# Minibinder variants against a flavodoxin-like protein

The target is a flavodoxin-like domain-containing protein from Bacillales.

Target sequence: MRTLVLYESLSGNTSRLAAIIAEMLEDKGVAVTIQPLRTFLNLKKEEGLALIQDKQKILIGTYTDDTHEPLELVEELLEEYDLAHADVAAFGTGDTQWGDRYCFAAREIARVYESAYPVLKIEQMPARNDLVTIEKWLEAMGSE

Starting binder: MEKKRYNIDIFKNGKPIAVRFVRLTDEEFEEYKSKATKYTDNEINIYSIPLGDGVRLEVFSLEDLIN

Predicted structure:
């Protein structure tokens, strides 16, 4: 089982979440490639295709603030690459002071890719207690 | 020897810079504990180990946290 983790981070919260997800998947014996989304989108097309074509799961994570930059990167991803061969799931970090907009970018990713999985939402920097939430999310997806 | 799961957070100058999940025997974990100052957070024992140059490890049992 091969998994790709793509993430975009501003303050380090989402990159730490992505790192925990990747480490947890590797601990479960999953082959994981982790790549910042902006870095992935800057690859030559043939290199990007090589990264995605053999992945059964693609986890896409980002932060939410009052800019549109994360969603613009997701729109570019959607335009440049076809992910229909893979199970797509979304994760994100945010601040609950945003209320209904909390983790909005991650929810939009899940909607756009028609993900069958719940969105993983973590407030700010992932803490020790969030490890339980993250593991449960991964178990619900991997189920094996 | 039985191995159990542990989380190692690596900090540099108070900021988390890496995370590793490791599998340790009880004897291997005792090595970490022997170098550590223990504190408890939400009933989880955290073993803090300074390594110099602003680097610090925090080690705790995933079995205690996730189970």
């Amino acid at each position: 089982m091969r998994t790709l983790v793509l993430y975009e981070s501003l303050s380090g919260n989402t990159s730490r979440l992505a790192a925990i997800i990747a480490e947890m998947l590797e601990d479960k014996g999953v082959a994981v490639t982790i790549q910042p989304l902006r870095t992935f989108l800057n690859l030559k097309k043939e290199e990007g295709l090589a990264l995605i074509q053999d992945k059964q799961k693609i986890l896409i994570g980002t932060y939410t603030d009052d800019t549109h930059e994360p969603l613009e990167l997701v729109e570019e991803l959607l335009e440049e690459y076809d992910l229909a061969h893979a199970d797509v799931a979304a994760f994100g970090t945010g601040d609950t002071q945003w209320g209904d907009r909390y983790c909005f970018a991650a929810r939009e990713i899940a909607r756009v890719y028609e993900s069958a999985y719940p969105v993983l939402k973590i407030e700010q920097m992932p803490a020790r207690n969030d490890l339980v939430t993250i593991e449960k999310w991964l178990e619900a997806m991997g189920s094996e | 020897m039985e191995k159990k799961r542990y989380n190692i957070d690596i900090f540099k100058n108070g900021k988390p810079i890496a995370v590793r999940f490791v599998r340790l025997t009880d004897e291997e974990f005792e090595e970490y504990k022997s170098k550590a100052t223990k504190y408890t957070d939400n009933e989880i024992n955290i073993y803090s180990i300074p390594l110099g140059d602003g680097v610090r490890l925090e080690v705790f049992s995933l079995e205690d946290l996730i189970n």

Every structure and binding outcome here comes from a prediction model, and none has been measured in an experiment.

Mutant 1. The starting binder is the first baseline, and I66, in its second helix, rests against target E135. What does the substitution I66->L do? Prediction: The mutant is expected to bind better and becomes the baseline. L66 keeps the E135 contact and also reaches target V132. Leucine branches farther from the backbone than isoleucine, which may suit it to this stretch of target helix.

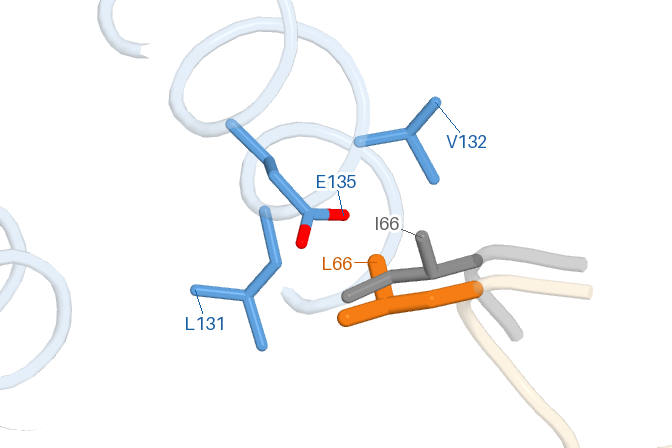
I66->L, with the old side chain in gray, the new one in orange, and target L131, V132 and E135 in blue. Here and below, any dashes link polar atoms that lie close in one sampled model; the text goes by what most predictions agree on, which may be fewer bonds.

Mutant 2. P16, in the binder's second strand, lies against target R16 and M125. How does P16->S fare? Prediction: Binding is far less likely, by the model, which cannot place the mutant reliably on the target. Proline's ring may supply both a nonpolar surface and a backbone constraint that serine lacks. P16 stays.

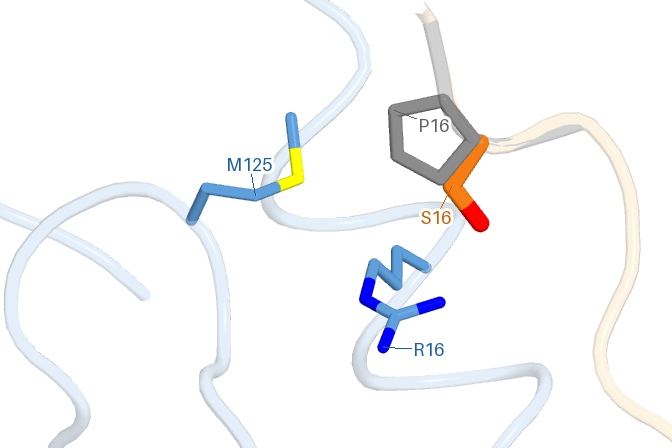
P16->S laid onto the baseline's pose, beside target R16 and M125.

Mutant 3. N7, in the binder's first strand, only grazes target L131. What happens with N7->F? Prediction: The substitution is expected to help, and it is carried forward. F7 packs against L131, plausibly because an aromatic ring makes a better partner for leucine than a polar amide does. The gain comes even though binder R5 loses a salt bridge to target D27, binder R23 loses a hydrogen bond to that residue's backbone, and binder P16 leaves target R16.

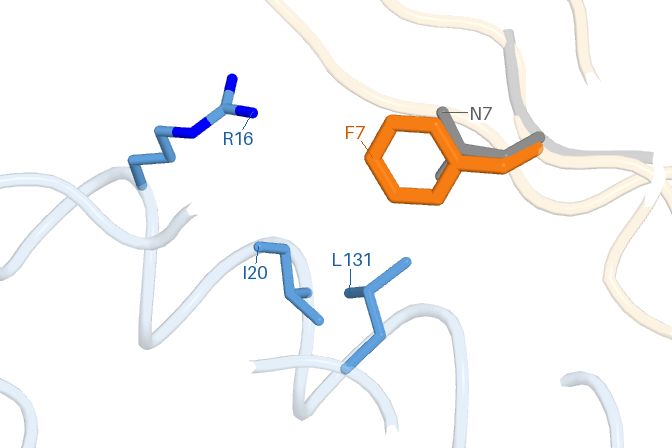
N7->F with target R16, I20 and L131.

Mutant 4. Binder V19, in the second strand, sits on A19 and I20 of a target helix. Does V19->L change anything? Prediction: This mutant is predicted to bind better and is the new baseline. L19 holds both contacts and adds target R16 and E23, so its extra length seems to cover more of the helix. Elsewhere, binder R5 regains its salt bridge with target D27, and binder L66 picks up contact with target L131 and E135.

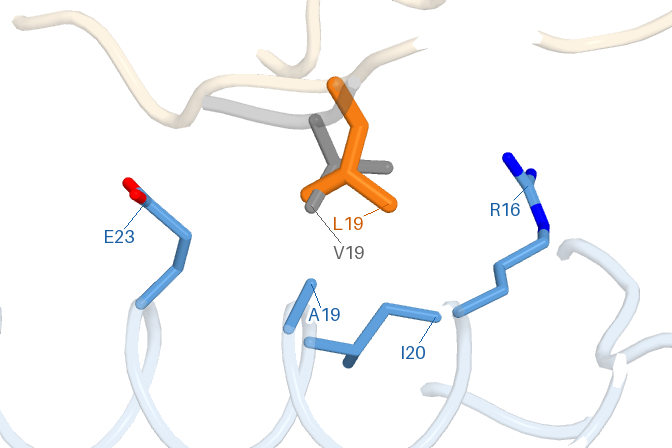
V19->L among target R16, A19, I20 and E23.

Mutant 5. Farther along that strand, binder R23 forms a salt bridge with target D27. What comes of R23->H? Prediction: Modelled binding is about the same, so the baseline keeps arginine. H23 lies against D27 and hydrogen-bonds to it, which may make up for the missing charge pair. Binder D41 also stops packing against target R128.

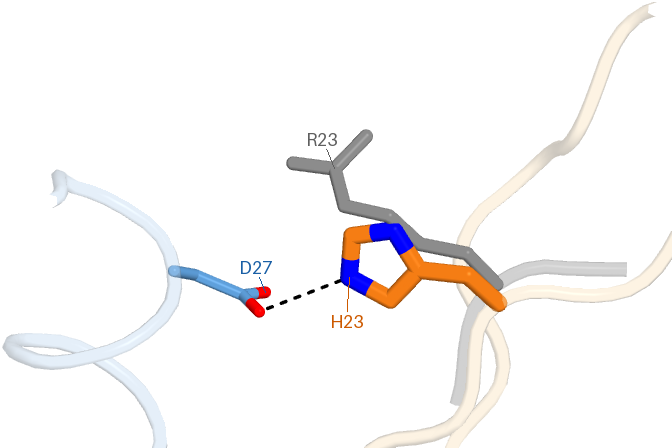
R23->H next to target D27.

Mutant 6. Binder F7 touches target L131, binder L19 spans target R16, A19, I20 and E23, and F60, in the binder's fifth strand, meets target R128 and L131. What do F7->D, L19->V and F60->E do together? Prediction: The mutant is much less likely to bind, by the model, and is set aside with no dependable pose. Trading two rings near L131 for carboxylates probably spoils nonpolar packing, and valine undoes an earlier gain, but the loss cannot be divided among the three.

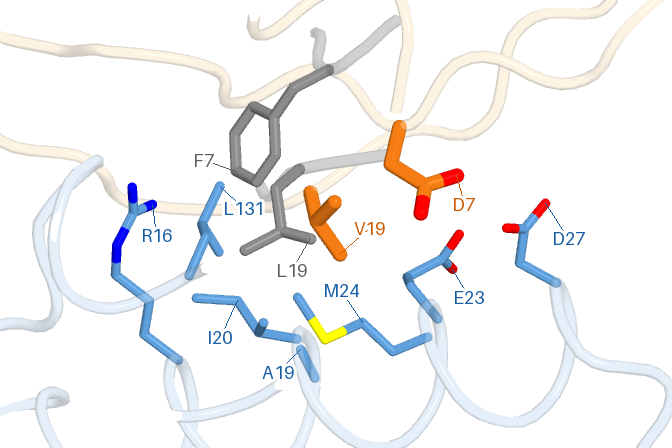
L19->V and F7->D laid onto the baseline's pose, with target residues including I20, E23 and L131.

Mutant 7. I46, in the binder's fourth strand, leans on target R128. What is the effect of I46->T? Prediction: It is expected to hurt badly, and isoleucine stays. T46 hydrogen-bonds to R128, and binder D41 gains a backbone hydrogen bond with it too. However, binder E58 loses its salt bridge to that arginine, and binder L66 comes off target L131. Isoleucine may hold the arginine's hydrocarbon stem where its charged tip can meet E58.

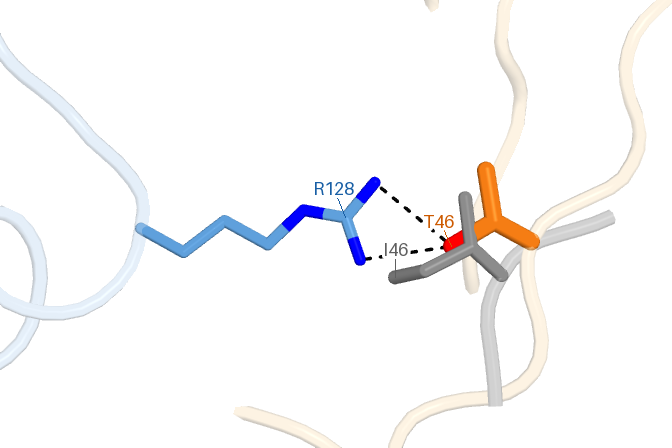
I46->T beside target R128.

Mutant 8. In the current baseline, binder P16 contacts M125 in a target loop. How does P16->E compare? Prediction: Far worse binding is predicted, with no trustworthy placement of the binder, so the baseline stands. A glutamate might in principle pair with nearby target R16, but proline's shape and rigidity appear to count for more.

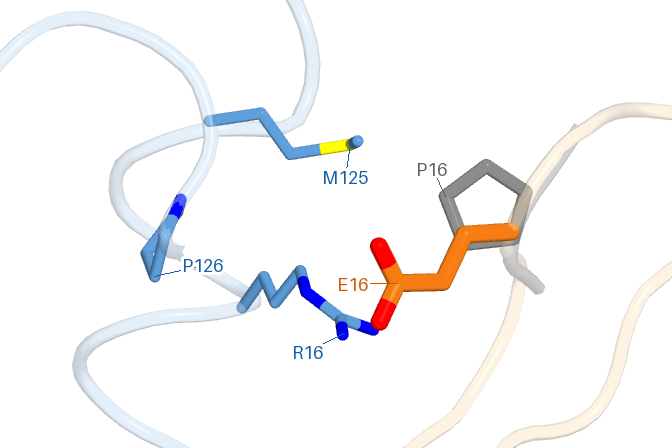
P16->E superimposed on the baseline's pose, near target R16, M125 and P126.

Mutant 9. Binder L19 lies across target R16, A19, I20 and E23. What follows from L19->Y? Prediction: By the model, this mutant is far less likely to bind, and leucine is retained. The pose is too uncertain to read contacts from. Since leucine also outperforms valine, the site may want a medium-sized aliphatic group, with tyrosine too bulky or too polar at its tip.

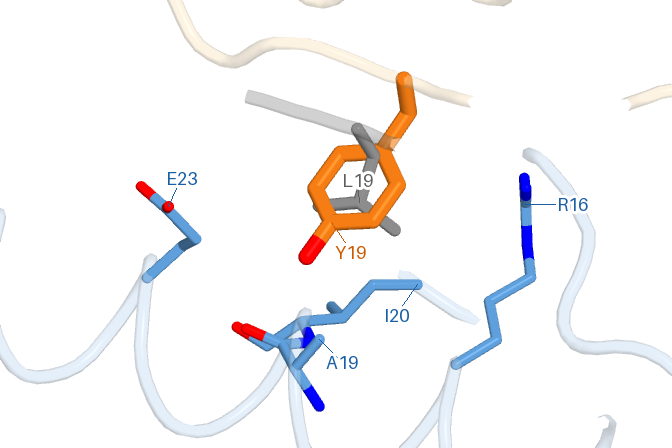
L19->Y with target R16, A19, I20 and E23.

Mutant 10. F21, in the binder's second strand, packs against target E23 and M24 and has a backbone hydrogen bond with E23. Where does F21->Q lead? Prediction: The mutant is predicted to bind worse and is dropped. Q21 keeps the hydrogen bond but packs against target D27 instead. Binder F7 takes up M24, binder L19 trades target R16 and A19 for L131, and binder R5 ends up near the like-charged target K28. A polar amide may cover this helix less well than a nonpolar group.

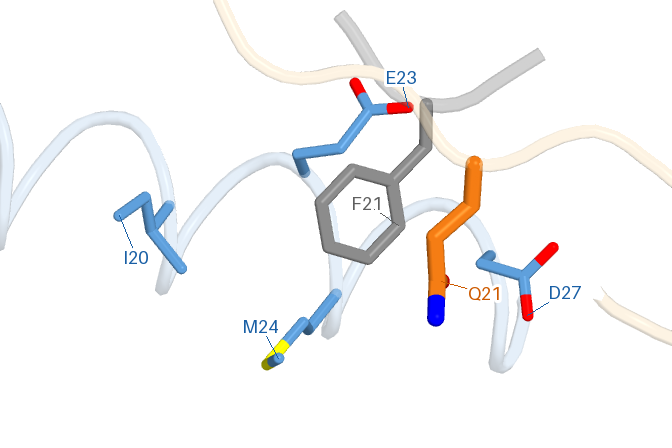
F21->Q alongside target I20, E23, M24 and D27.

Mutant 11. Binder F60 rests on target R128 and L131. How does the model treat F60->W? Prediction: The substitution is expected to hurt a great deal, so F60 remains. No reliable complex emerges. Tryptophan is still aromatic, but its larger double ring may not fit the space that phenylalanine occupies.

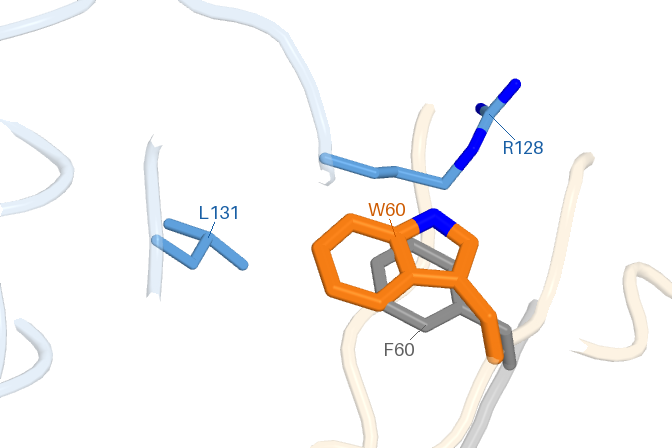
F60->W next to target R128 and L131.

Mutant 12. Binder I46 lies against the positively charged target R128. What does I46->E bring? Prediction: Binding becomes much less likely in the model, which finds no convincing pose, and the baseline is unchanged. As with threonine, a polar group seems a poor replacement for nonpolar packing here. The new charge might also repel binder D41 and E58, two acidic residues already near that arginine.

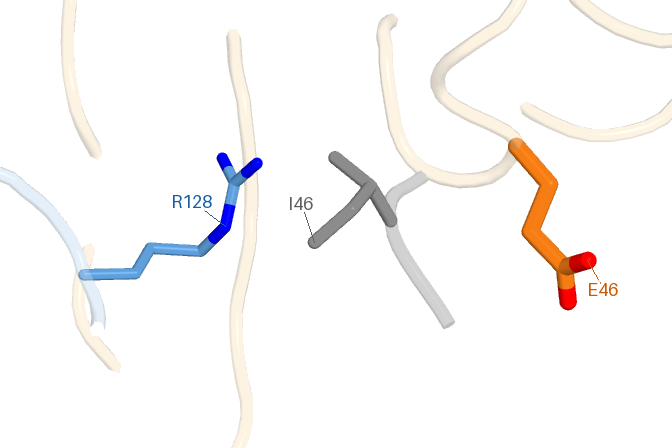
I46->E laid onto the baseline's pose, with target R128.

Mutant 13. R5, in the binder's first strand, pairs with target D27, binder F21 covers target E23 and M24, and binder L66 touches target L131, V132 and E135. What is the joint result of R5->K, F21->L and L66->F? Prediction: The mutant is more likely to bind, by the model, and all three substitutions enter the baseline. K5 keeps the salt bridge and also packs against D27. L21 retains the backbone hydrogen bond with E23 and lies on E23 and D27, while F66 adds M24 to the contacts leucine made. Binder L19 exchanges target R16 and A19 for L131, and binder P16 and R23 recover their contacts with target R16 and the D27 backbone, respectively. F66 may help by spanning two target helices, though this mutant alone cannot assign credit.

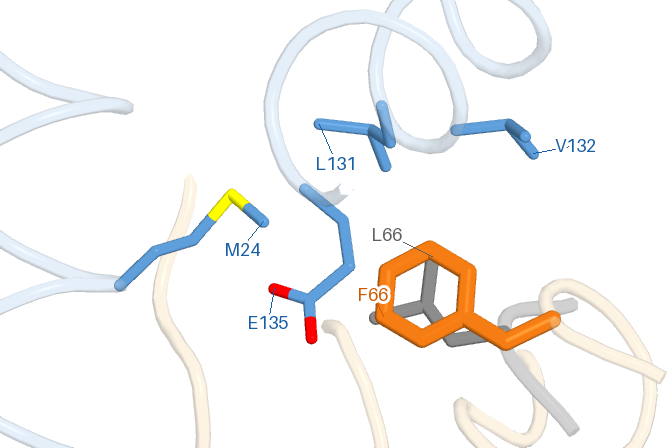
L66->F among target M24, L131, V132 and E135.

Mutant 14. Binder K5 now engages target D27, binder P16 touches target R16 and M125, and binder L21 meets target E23 and D27. How do K5->R, P16->S and L21->F fare as a set? Prediction: Together they are expected to hurt severely, and none is kept. R5 and F21 preserve their predecessors' contacts, while S16 replaces proline's packing with a hydrogen bond to R16. Binder E58 and L65 lose their hold on target R128, and binder R23 loses its bond to the D27 backbone. Serine is a plausible contributor, given mutant 2, but it is not isolated here.

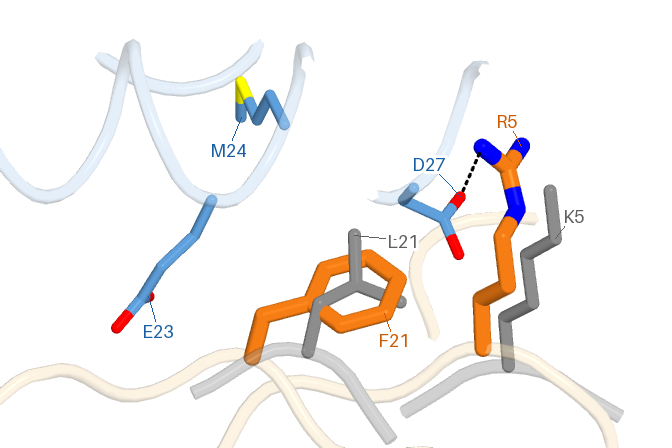
L21->F and K5->R with target E23, M24 and D27.

Mutant 15. Binder L21 sits against target E23 and D27. What does L21->F do on its own? Prediction: The mutant is predicted to bind far worse and has no reliable pose, so L21 stays. Earlier baselines accommodate phenylalanine here, which suggests that context matters. With binder F66 now reaching target M24, there may be too little room for another ring.

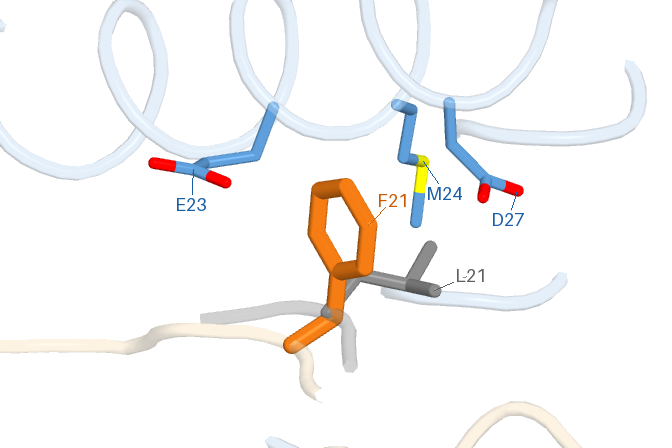
L21->F beside target E23, M24 and D27.

Mutant 16. Binder P16 contacts target R16 and M125, binder L21 contacts target E23 and D27, and binder F66 spans target M24, L131, V132 and E135. What about combining P16->S, L21->F and F66->L? Prediction: The model rates binding far less likely and cannot settle on a complex. The baseline holds. The first two substitutions are each predicted to hurt alone, so this result says little about the third.

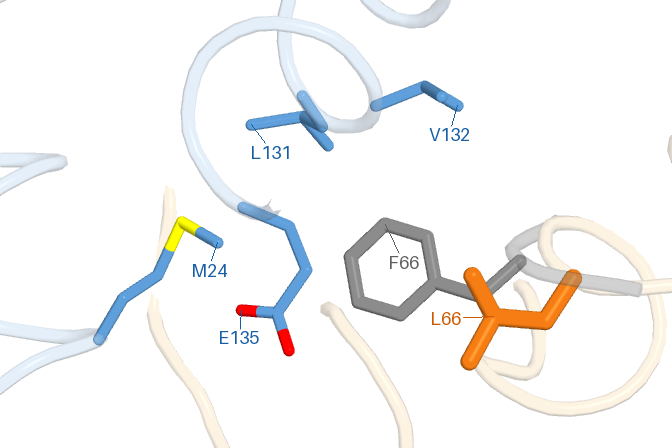
F66->L in the triple mutant, laid onto the baseline's pose near target M24, L131, V132 and E135.

Mutant 17. Binder F66 touches target M24 on one helix and L131, V132 and E135 on another. How does F66->L behave by itself? Prediction: Much worse binding is expected, and phenylalanine is kept. L66 reaches only V132 and E135, and binder L65 loses contact with target R128. Binder F7 picks up M24, apparently without making up the difference. This supports a role for the ring in the gain at mutant 13.

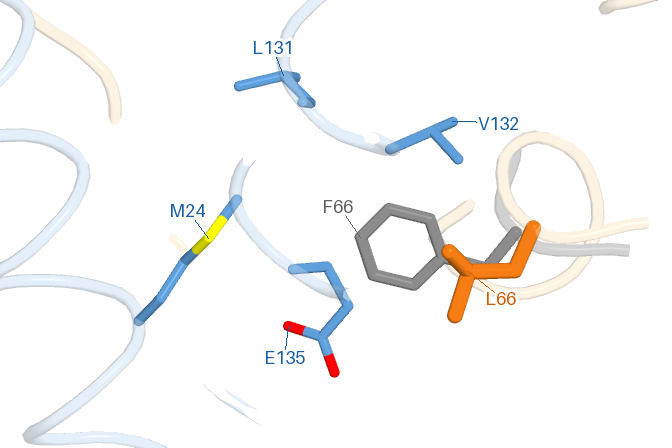
F66->L with target M24, L131, V132 and E135.

Mutant 18. With binder F66 on those same four target residues, what does F66->I do? Prediction: It is expected to hurt greatly and is not carried forward. I66 makes no consistent contact with the target, although binder F7 again meets target M24. Isoleucine probably lacks the reach to span this patch.

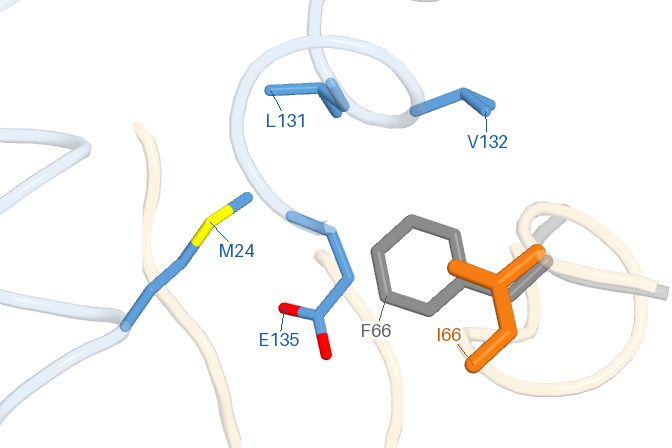
F66->I near target M24, L131, V132 and E135.

Mutant 19. Binder A18, in the second strand, just brushes target R16, and binder I44, in the fourth, hardly meets target R128. Binder F66 covers target M24, L131, V132 and E135. What results from A18->W, I44->Q and F66->M? Prediction: This mutant is far less likely to bind, by the model, leaving the baseline in place. W18 packs against target A19, and Q44 has no lasting target contact. M66 touches target V132, E135 and K136 but misses M24 and L131. Binder K5, P16 and L21 also lose some packing. Removing the ring may matter, as in the previous two mutants, but the three effects cannot be separated.

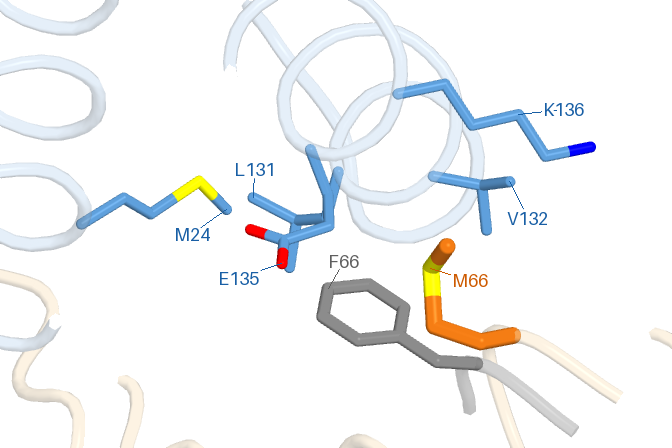
F66->M with target M24, L131, V132, E135 and K136.

The best design overall is mutant 13, which differs from the start by R5->K, N7->F, V19->L, F21->L and I66->F. It is predicted to bind far better than the starting binder, and its interface is modelled with confidence.

Final binder: MEKKKYFIDIFKNGKPIALRLVRLTDEEFEEYKSKATKYTDNEINIYSIPLGDGVRLEVFSLEDLFN

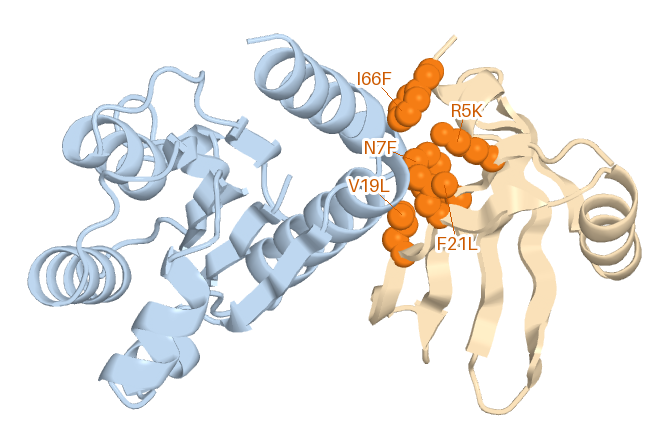
The final complex, with the target in pale blue, the binder in pale orange and the side chains that differ from the start as orange spheres.

Against this target, the predictions favor well-fitted nonpolar side chains over the helical surface formed by target I20, M24, L131 and V132. On the binder, that means phenylalanine at 7, 60 and 66, leucine at 19, and leucine at 21 when F66 is present. They also favor binder P16 against target R16 and M125, and binder I46 against target R128.

Salt bridges complete the modelled interface: binder K5 and R23 with target D27, binder D9 with target R16, and binder D41 and E58 with target R128. Their individual worth is less certain. Histidine does about as well at 23, position 5 never changes alone, and the three acids are never varied, nor is binder L65 in the nonpolar patch.

The predictions argue against polar or acidic replacements at binder 16 and 46, even those that offer a hydrogen bond or an opposite charge, and against glutamine at 21. They also disfavor side chains of an unsuitable size: tyrosine or valine at 19, tryptophan at 60, phenylalanine at 21 alongside F66, and smaller aliphatic residues in place of the ring at 66.